# A two-helix minibinder against the flagellar rod protein FlgC

The target, bacterial flagellar basal-body rod protein FlgC: MDFMTAIDIGASALKAERTHLNVISMNLANAKTTRTVDGGPYRRKEVIFKETEVQSPFSKAMNSALDQEVKGVRVESVQNDRRPLKQVYEPGHPDANEEGYVSYPDINVVEEMTNMLQAMRAYEANVSTITTSKSMYSKALEIGR

The starting design, a 64-residue minibinder: DKYMSAYGYSDEERASFASELERLLEKFWSEIDAGKDALKVIKQFRKELKKLFKDIMELWKKNQ

This is the structural model for those sequences.
């Protein structure tokens, strides 16, 4: 029996969501970072997801039974958001330019907080799905007694 | 693995937020990787996140 197939499908989603949570956390932690070790302000990062086929006996059986394709998900890339930095007049700031402006990341803290809580709910939903699938498999074995 | 936080007039409050967020996330992943009850760990982490976000928003009093 292919319990490992259900785990494989769920694992790809959990792995992708783990990367997503870490990226949102980095954006929040650096929302006001005007100077990084590389010398410039922090740039908001975004995660690009891609559908991927789950290659297992379970996914093949699922596709046949449902007359459709069952797919996992993975992170395709983590990339800098290309939106312009925000310029704020703060002439006393150590990172202010000649004109007194500081460049900040274009990060809305409230939006990122909301994004993080939403990503946590998605992670939890994926965990619950795996747990439910495991419980249903255990019940099927019990019934066959 | 300490985040660089150089908010010109930003103060120790922002550095404390970034440090506390990092600590919570490291704890969360450590507990997940250790194989603890994942649903319990997730619920506790989400509760701690909500409290951290509420506390820092109250301190800052501006969000634009």
């Amino acid at each position: 029996m292919d319990f490992m197939t259900a785990i494989d499908i769920g694992a790809s989603a959990l792995k992708a969501e783990r990367t997503h949570l870490n990226v949102i956390s980095m954006n929040l932690a650096n929302a006001k970072t005007t100077r990084t070790v590389d010398g410039g302000p922090y740039r908001r990062k975004e995660v690009i997801f891609k559908e991927t086929e789950v290659q297992s006996p379970f996914s093949k059986a699922m596709n046949s039974a449902l007359d459709q394709e069952v797919k996992g998900v993975r992170v395709e890339s983590v990339q800098n958001d290309r939106r312009p930095l925000k310029q704020v007049y703060e002439p006393g700031h150590p990172d202010a330019n000649e004109e007194g402006y500081v460049s900040y990341p274009d990060i809305n803290v409230v939006e990122e907080m909301t994004n993080m809580l939403q990503a946590m709910r998605a992670y939890e939903a994926n965990v619950s799905t795996i747990t439910t699938s495991k419980s249903m498999y255990s019940k099927a074995l019990e019934i066959g007694r | 693995d300490k985040y660089m936080s150089a908010y010109g007039y930003s103060d120790e409050e922002r550095a404390s937020f970034a440090s506390e967020l990092e600590r919570l996330l490291e704890k969360f992943w450590s507990e997940i990787d250790a194989g603890k009850d994942a649903l319990k760990v997730i619920k506790q982490f989400r509760k701690e996140l909500k409290k951290l976000f509420k506390d820092i928003m109250e301190l800052w009093k501006k969000n634009q």

The site on FlgC was largely helical. The target's L28, M113, M116, L117, M120, Y123 and V127 formed a hydrophobic strip, bordered by its charged R18, R121 and E124, with its loop residue K32 at one end. The binder laid two helices along this surface, preceded by an N-terminal loop.

All structures and binding outcomes here came from a model's predictions, and none was measured in an assay. Each candidate was made from the running best, initially the starting design, and compared with it.

## The helical face

The first candidate combined Y9N, Q44E and F45H, and the verdict was this: it was predicted to bind about as well as the running best. The binder's positions 9 and 44 had no steady target contact before or after. In helix 2, histidine at 45 rested against the target's M120 as phenylalanine had, suggesting that a more polar ring could serve there. The replacements were not kept.

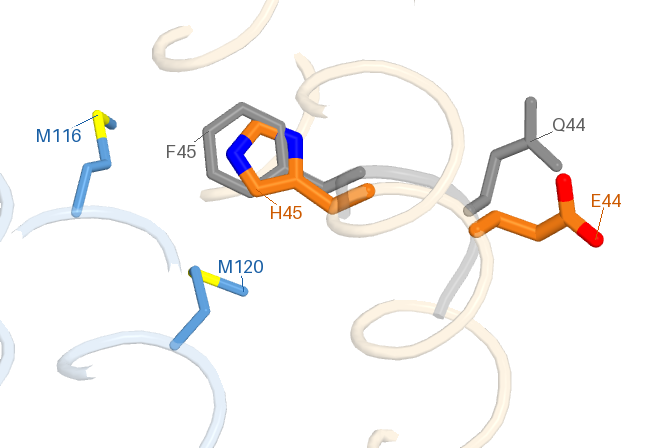
F45H and Q44E near the target's M116 and M120, with old side chains in gray, new ones in orange and target residues in blue. The close-ups each come from a single predicted structure, whose polar contacts are dashed; the text counts only contacts that most of the models share.

In the presence of L21N, L25D and L39F, predicted binding appeared greatly diminished, and the model could not place the binder with confidence. The binder's L21 had lain against the target's S25, L28 and M116, its L25 against N22, and its L39 against V127. Making two helix 1 leucines polar probably removed useful hydrophobic surface, although the three effects could not be separated.

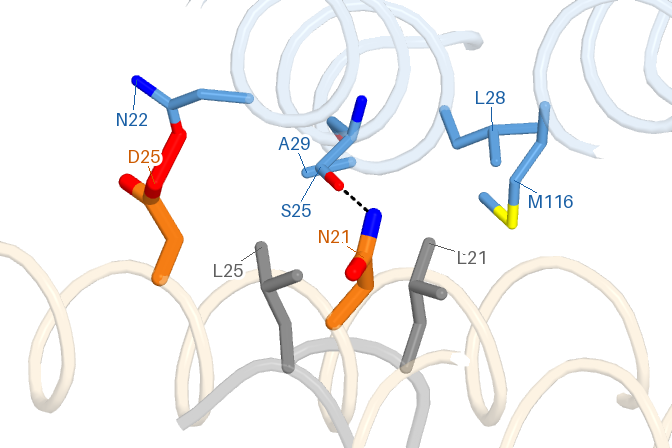
L21N and L25D with the target's N22, S25, L28, A29 and M116.

Together, Y3W, I32Y and I42M were likely to be highly detrimental to binding, and no reliable complex emerged. The binder's Y3 had made no lasting contact, and its I32 had only grazed the target's Y123. Its I42 had been more engaged, meeting the target's Y123, E124 and V127. Flexible methionine there, or bulky tyrosine at 32, might have disturbed this end of the interface.

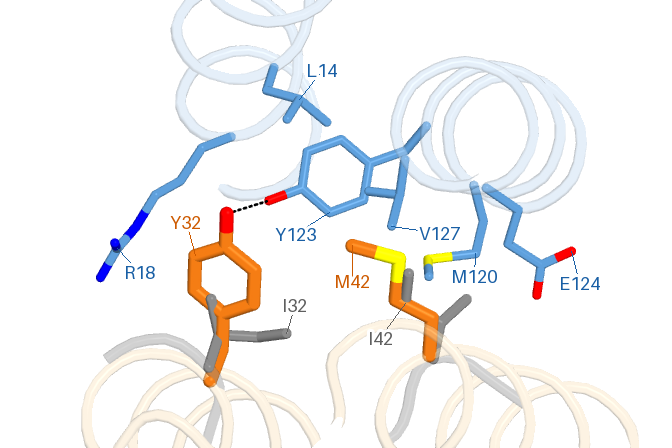
I42M and I32Y with the target's R18, M120, Y123, E124 and V127.

By the model's reckoning, L21E alone made a far weaker binder than the running best, with no dependable binding geometry. It put a carboxylate where leucine had covered the target's L28 and M116. Burying a charge without a partner is costly, and this result, like the earlier one with asparagine, suggested that the binder's position 21 needed a nonpolar side chain.

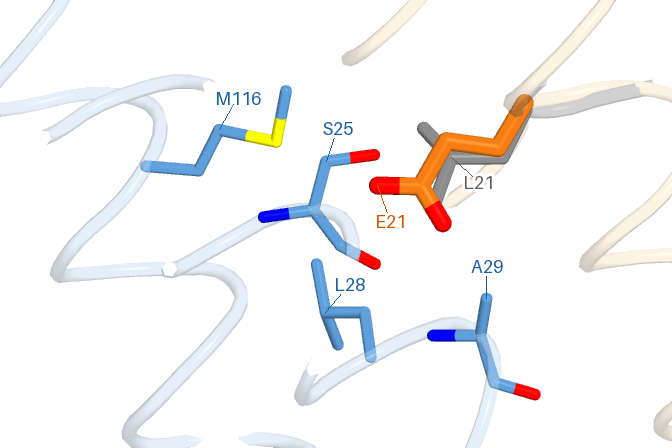
L21E, laid onto the earlier design's pose, with the target's S25, L28, A29 and M116.

For L39W, the prediction was weaker binding. Leucine at this helix 2 position had touched the target's V127, whereas tryptophan lay against the target's E124 and S128. The binder's W29 also stopped packing against the target's N22. The large ring seemed to have traded a well-matched aliphatic partner for more polar neighbours.

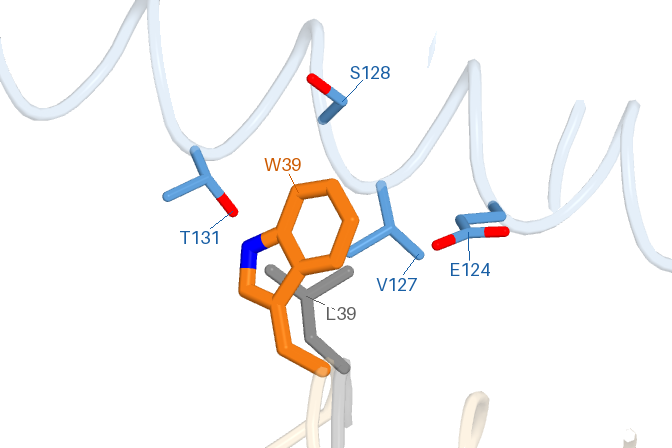
L39W with the target's E124, V127, S128 and T131.

With F53M, predicted binding appeared sharply reduced, and the binder's position became uncertain. The phenylalanine, in helix 2, had spanned the target's L28, M113, M116 and L117. Methionine is also hydrophobic, so the loss pointed to shape: a flexible chain probably could not fill the space as a flat, rigid ring did. The starting design remained the running best.

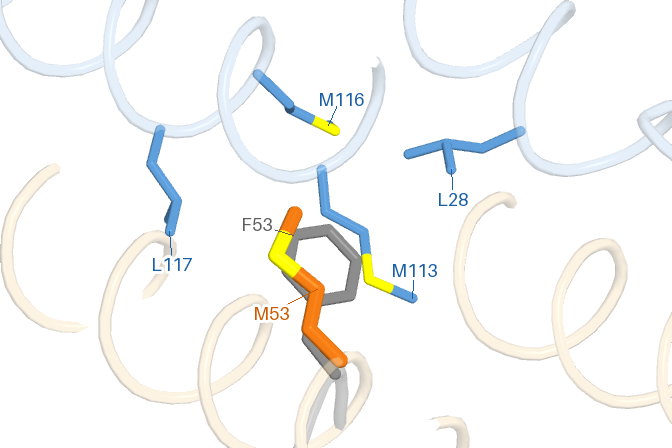
F53M, laid onto the earlier design's pose, with the target's L28, M113, M116 and L117.

## Helix 2 and its neighbours in helix 1

The combination of Y7Q, R46K and L49Y was likely beneficial for binding, and it became the running best. Tyrosine at 49 kept leucine's contacts with the target's M116 and L117, reached M113 as well, and hydrogen-bonded to the M113 backbone. Lysine at 46 preserved the salt bridge to the target's E124, lay along M120, and no longer sat close to the like-charged R121. Glutamine at 7 gave up tyrosine's contact with the target's K32.

The binder also shifted. Its D11 met the target's K32, and its R14 reached the target's V109 and hydrogen-bonded to the L28 backbone, while some helix 1 packing on the target's L28 and N22 was lost. The new hydrogen bond at 49 and the relief of charge repulsion were both plausible contributors, but no replacement was tested alone.

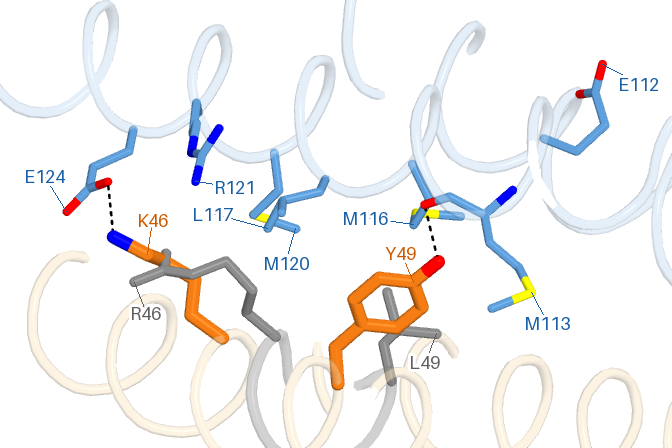
L49Y and R46K with the target's M113, M116, L117, M120, R121 and E124.

The model rated the candidate carrying F28W, D33N and I56L a much weaker binder and found no convincing placement for it. The binder's F28 had sat against the target's M120 and Y123, its D33 had formed a salt bridge with R18, and its I56 had touched M113. A larger ring, a lost charge and altered branching were all possible causes.

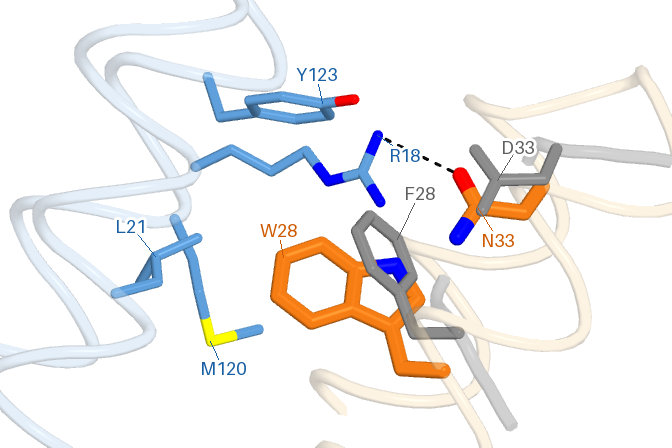
F28W and D33N with the target's R18, L21, M120 and Y123.

The E22Q variant was expected to bind about the same, and it was not adopted. Both glutamate and glutamine at this helix 1 position merely brushed the target's S25 and A29, although the binder's Y49 lost its packing on the target's M113. The negative charge at 22 seemed dispensable.

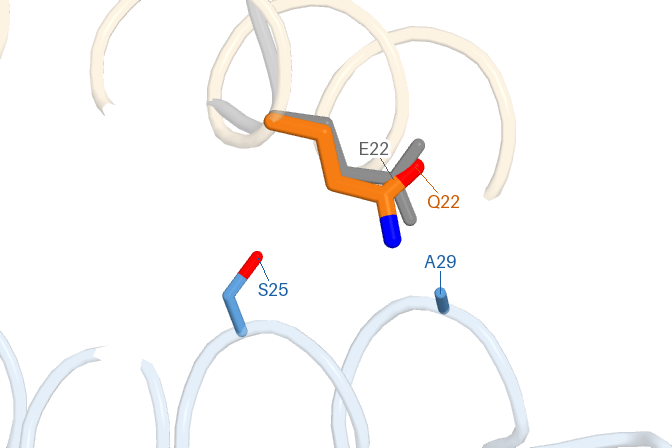
E22Q with the target's S25 and A29.

In the presence of E22L, computed binding appeared greatly diminished. Leucine settled against the target's A29, and the binder shifted. Its L21 regained the target's L28, but its D11 left K32, and its R14 lost both V109 and the hydrogen bond to the L28 backbone. Since glutamine had been tolerated, a polar residue probably suited this edge, where new hydrophobic contact could pull the helix into a poorer position.

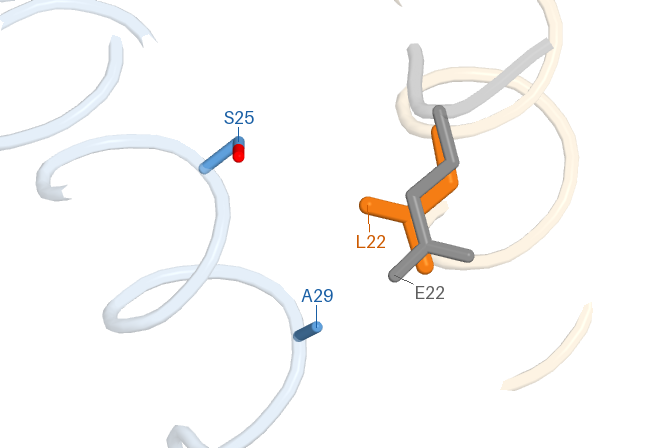
E22L with the target's S25 and A29.

Y49W was likely to be very harmful to binding, and it left the model unsure where the binder sat. Tyrosine had fitted among the target's M113, M116 and L117 while bonding to the M113 backbone. Tryptophan is wider and lacks the hydroxyl. Because the smaller leucine had supported a complex without that bond, excess bulk was the more plausible explanation.

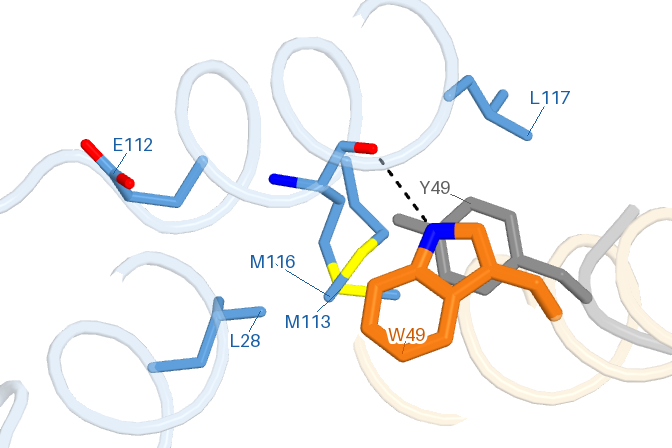
Y49W with the target's L28, M113, M116 and L117.

By the model's estimate, F17V, K50W and M57I together made a weaker binder. Valine at 17 still touched the target's M113, and tryptophan at 50 kept contact with L117 while removing a positive charge near R121. Isoleucine at 57, however, lost methionine's contact with the target's M113, and the binder's R14 let go of the target's L28 backbone and V109. New packing by the binder's L21, L25 and L52 apparently did not compensate.

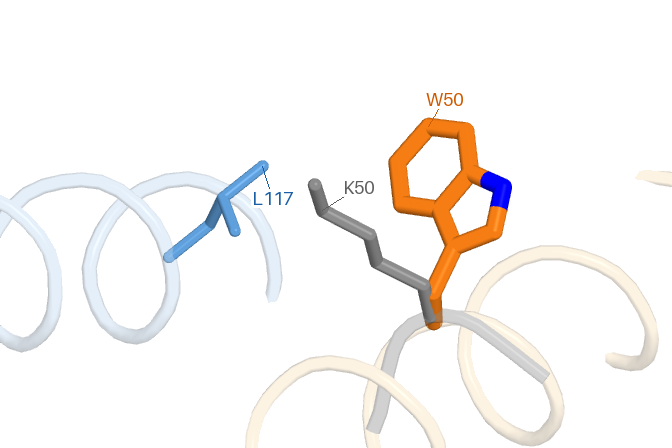
K50W with the target's L117.

For I56L on its own, the prediction was far weaker binding. Isoleucine, late in helix 2, had rested on the target's M113, whereas leucine only skimmed V109. The binder's M57 also lost the target's M113, its D11 lost K32, and its R14 lost the bond to the L28 backbone. Moving one methyl branch thus seemed enough to unsettle this region, and it might have explained the earlier triple replacement that included I56L.

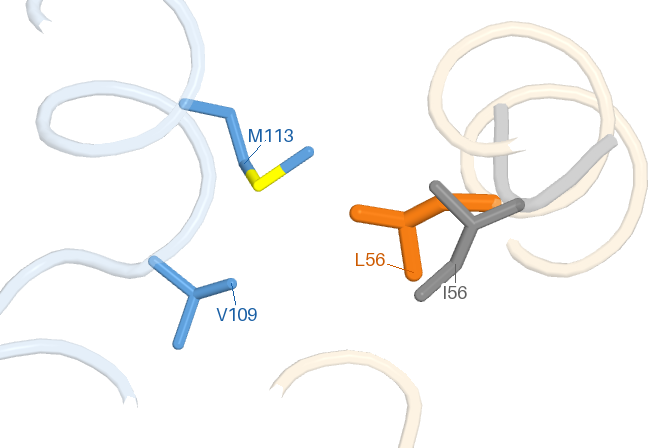
I56L with the target's V109 and M113.

## Helix 1 and the N-terminal loop

With R14W, predicted binding appeared enhanced, and this candidate became the running best. Like arginine, tryptophan near the start of helix 1 hydrogen-bonded to the backbone of the target's L28 and touched A31, K32 and V109. It also packed against L28 itself. An indole offers both a hydrogen-bond donor and a broad nonpolar face, which probably suited this mixed pocket.

The binder's loop also gained hydrogen bonds, from the K2 backbone to the target's N108 and from Y3 to the target's K86 and D106. These gains apparently outweighed some packing lost by the binder's D11, A18 and L21.

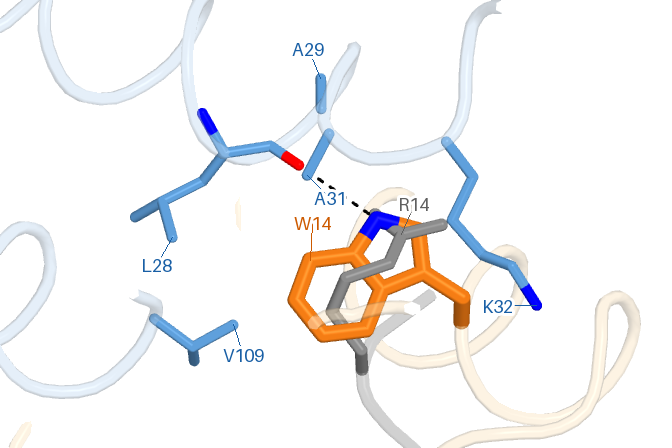
R14W with the target's L28, A29, A31, K32 and V109.

The set L25Y, D33Q and L52F was likely to be strongly detrimental to binding. Leucine at 25 had been touching the target's N22; tyrosine hydrogen-bonded to that residue and also reached the target's L21, S25 and M116. But glutamine at 33 lost the salt bridge to the target's R18, and position 52 made no steady contact with either side chain. In the loop, the binder's K2 and M4 lost their bonds to the target's N108, and its Q7 lost one to the A31 backbone. A richer local contact had evidently not offset the losses elsewhere.

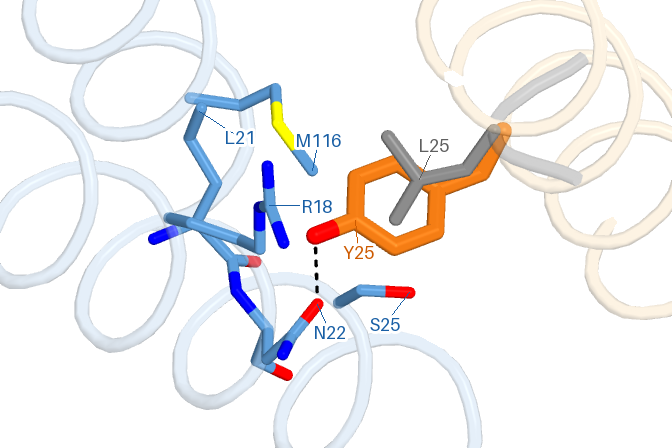
L25Y with the target's R18, L21, N22, S25 and M116.

The model judged the candidate with Y3S, A6W and L39Y a weaker binder. Tryptophan at 6 extended alanine's contacts with the target's A31 and K32 to include V88 and Y104. Serine at 3, though, lost tyrosine's hold on the target's K86, D106 and N108, and loop hydrogen bonds from the binder's K2, M4 and S5 disappeared. Tyrosine at 39 left the target's V127 for S128 and T131, much as tryptophan had left it. Either the loosened loop or this displacement could have been responsible.

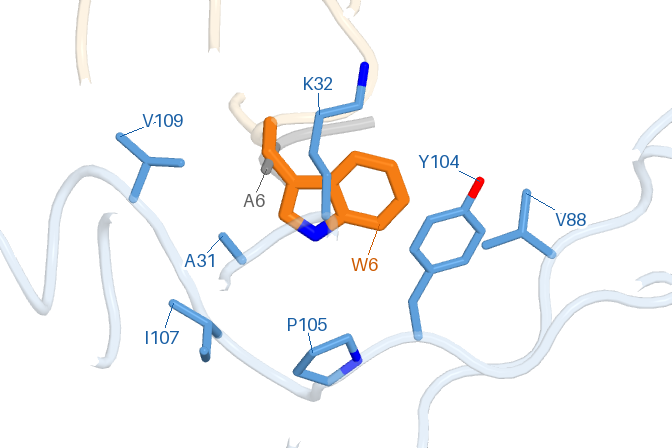
A6W with the target's A31, K32, V88 and Y104.

The F17K variant was predicted to bind less well. Phenylalanine in helix 1 had covered the target's L28 and M113, while lysine found no stable partner. The binder's E22 gained contact with the target's A29, but its K2 and Y3 lost their hydrogen bonds to the target. Since valine had at least retained M113, this patch appeared to call for a nonpolar residue.

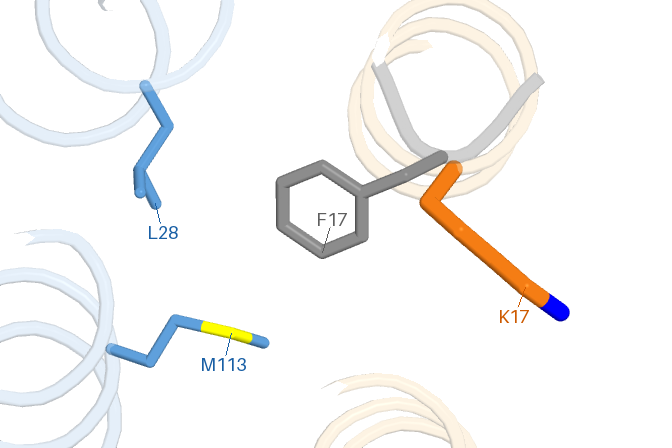
F17K with the target's L28 and M113.

In the presence of Q7L, computed binding appeared unaffected, and glutamine was retained. It had hydrogen-bonded to the target's K86 and A31 backbone and lain against Y104. Leucine kept the target's Y104 and added K32, while the binder's Y3 lost its bond to the target's K86. Nonpolar packing seemed to make up for the missing hydrogen bonds.

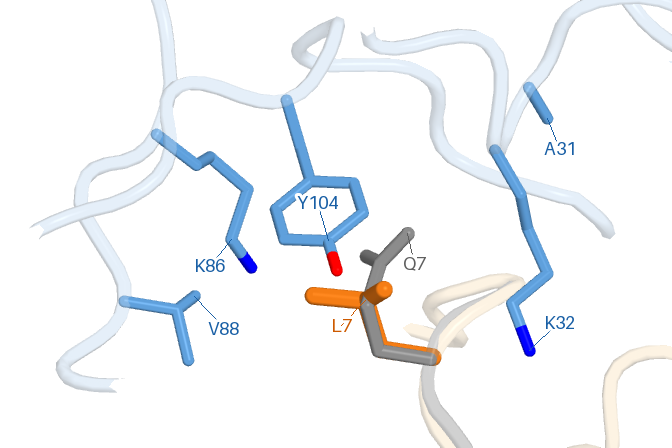
Q7L with the target's A31, K32, K86, V88 and Y104.

## The interface as a whole

The best design carried Y7Q, R14W, R46K and L49Y. It had a confidently modelled interface and was predicted to bind far better than the starting design.

Its sequence: DKYMSAQGYSDEEWASFASELERLLEKFWSEIDAGKDALKVIKQFKKEYKKLFKDIMELWKKNQ

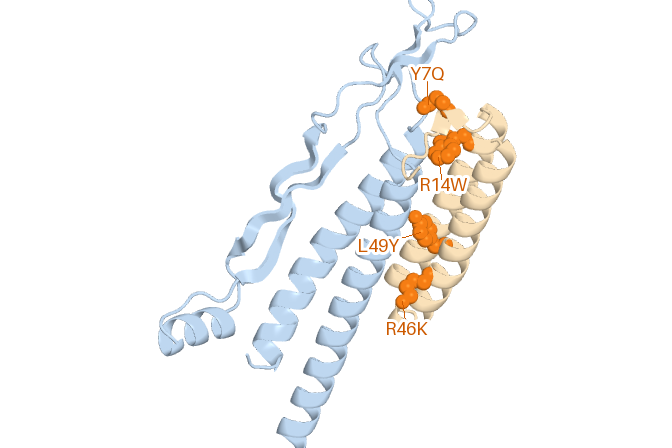
The whole final complex, with the target in pale blue, the binder in pale orange and the side chains that differ from the start as orange spheres.

The predictions favored a closely fitted hydrophobic face over the target's L28, M113, M116 and L117. Single replacements supported phenylalanine at the binder's 17 and 53, leucine at 21, isoleucine at 56, and tyrosine over tryptophan at 49. Tryptophan was favored at 14, where it combined packing with a backbone hydrogen bond, and leucine at 39, beside the target's V127.

Around this core, the better predictions kept the binder's 22 polar and allowed glutamine or leucine at 7. They also retained salt bridges from the binder's D33 and K46 to the target's R18 and E124, and loop hydrogen bonds to the target's D106 and N108, although these were not tested in isolation. The predictions disfavored charges on the hydrophobic face, oversized rings at 39 and 49, changes of shape at 53 and 56, and local contacts gained at the expense of those around the binder's position 14 and N-terminal loop.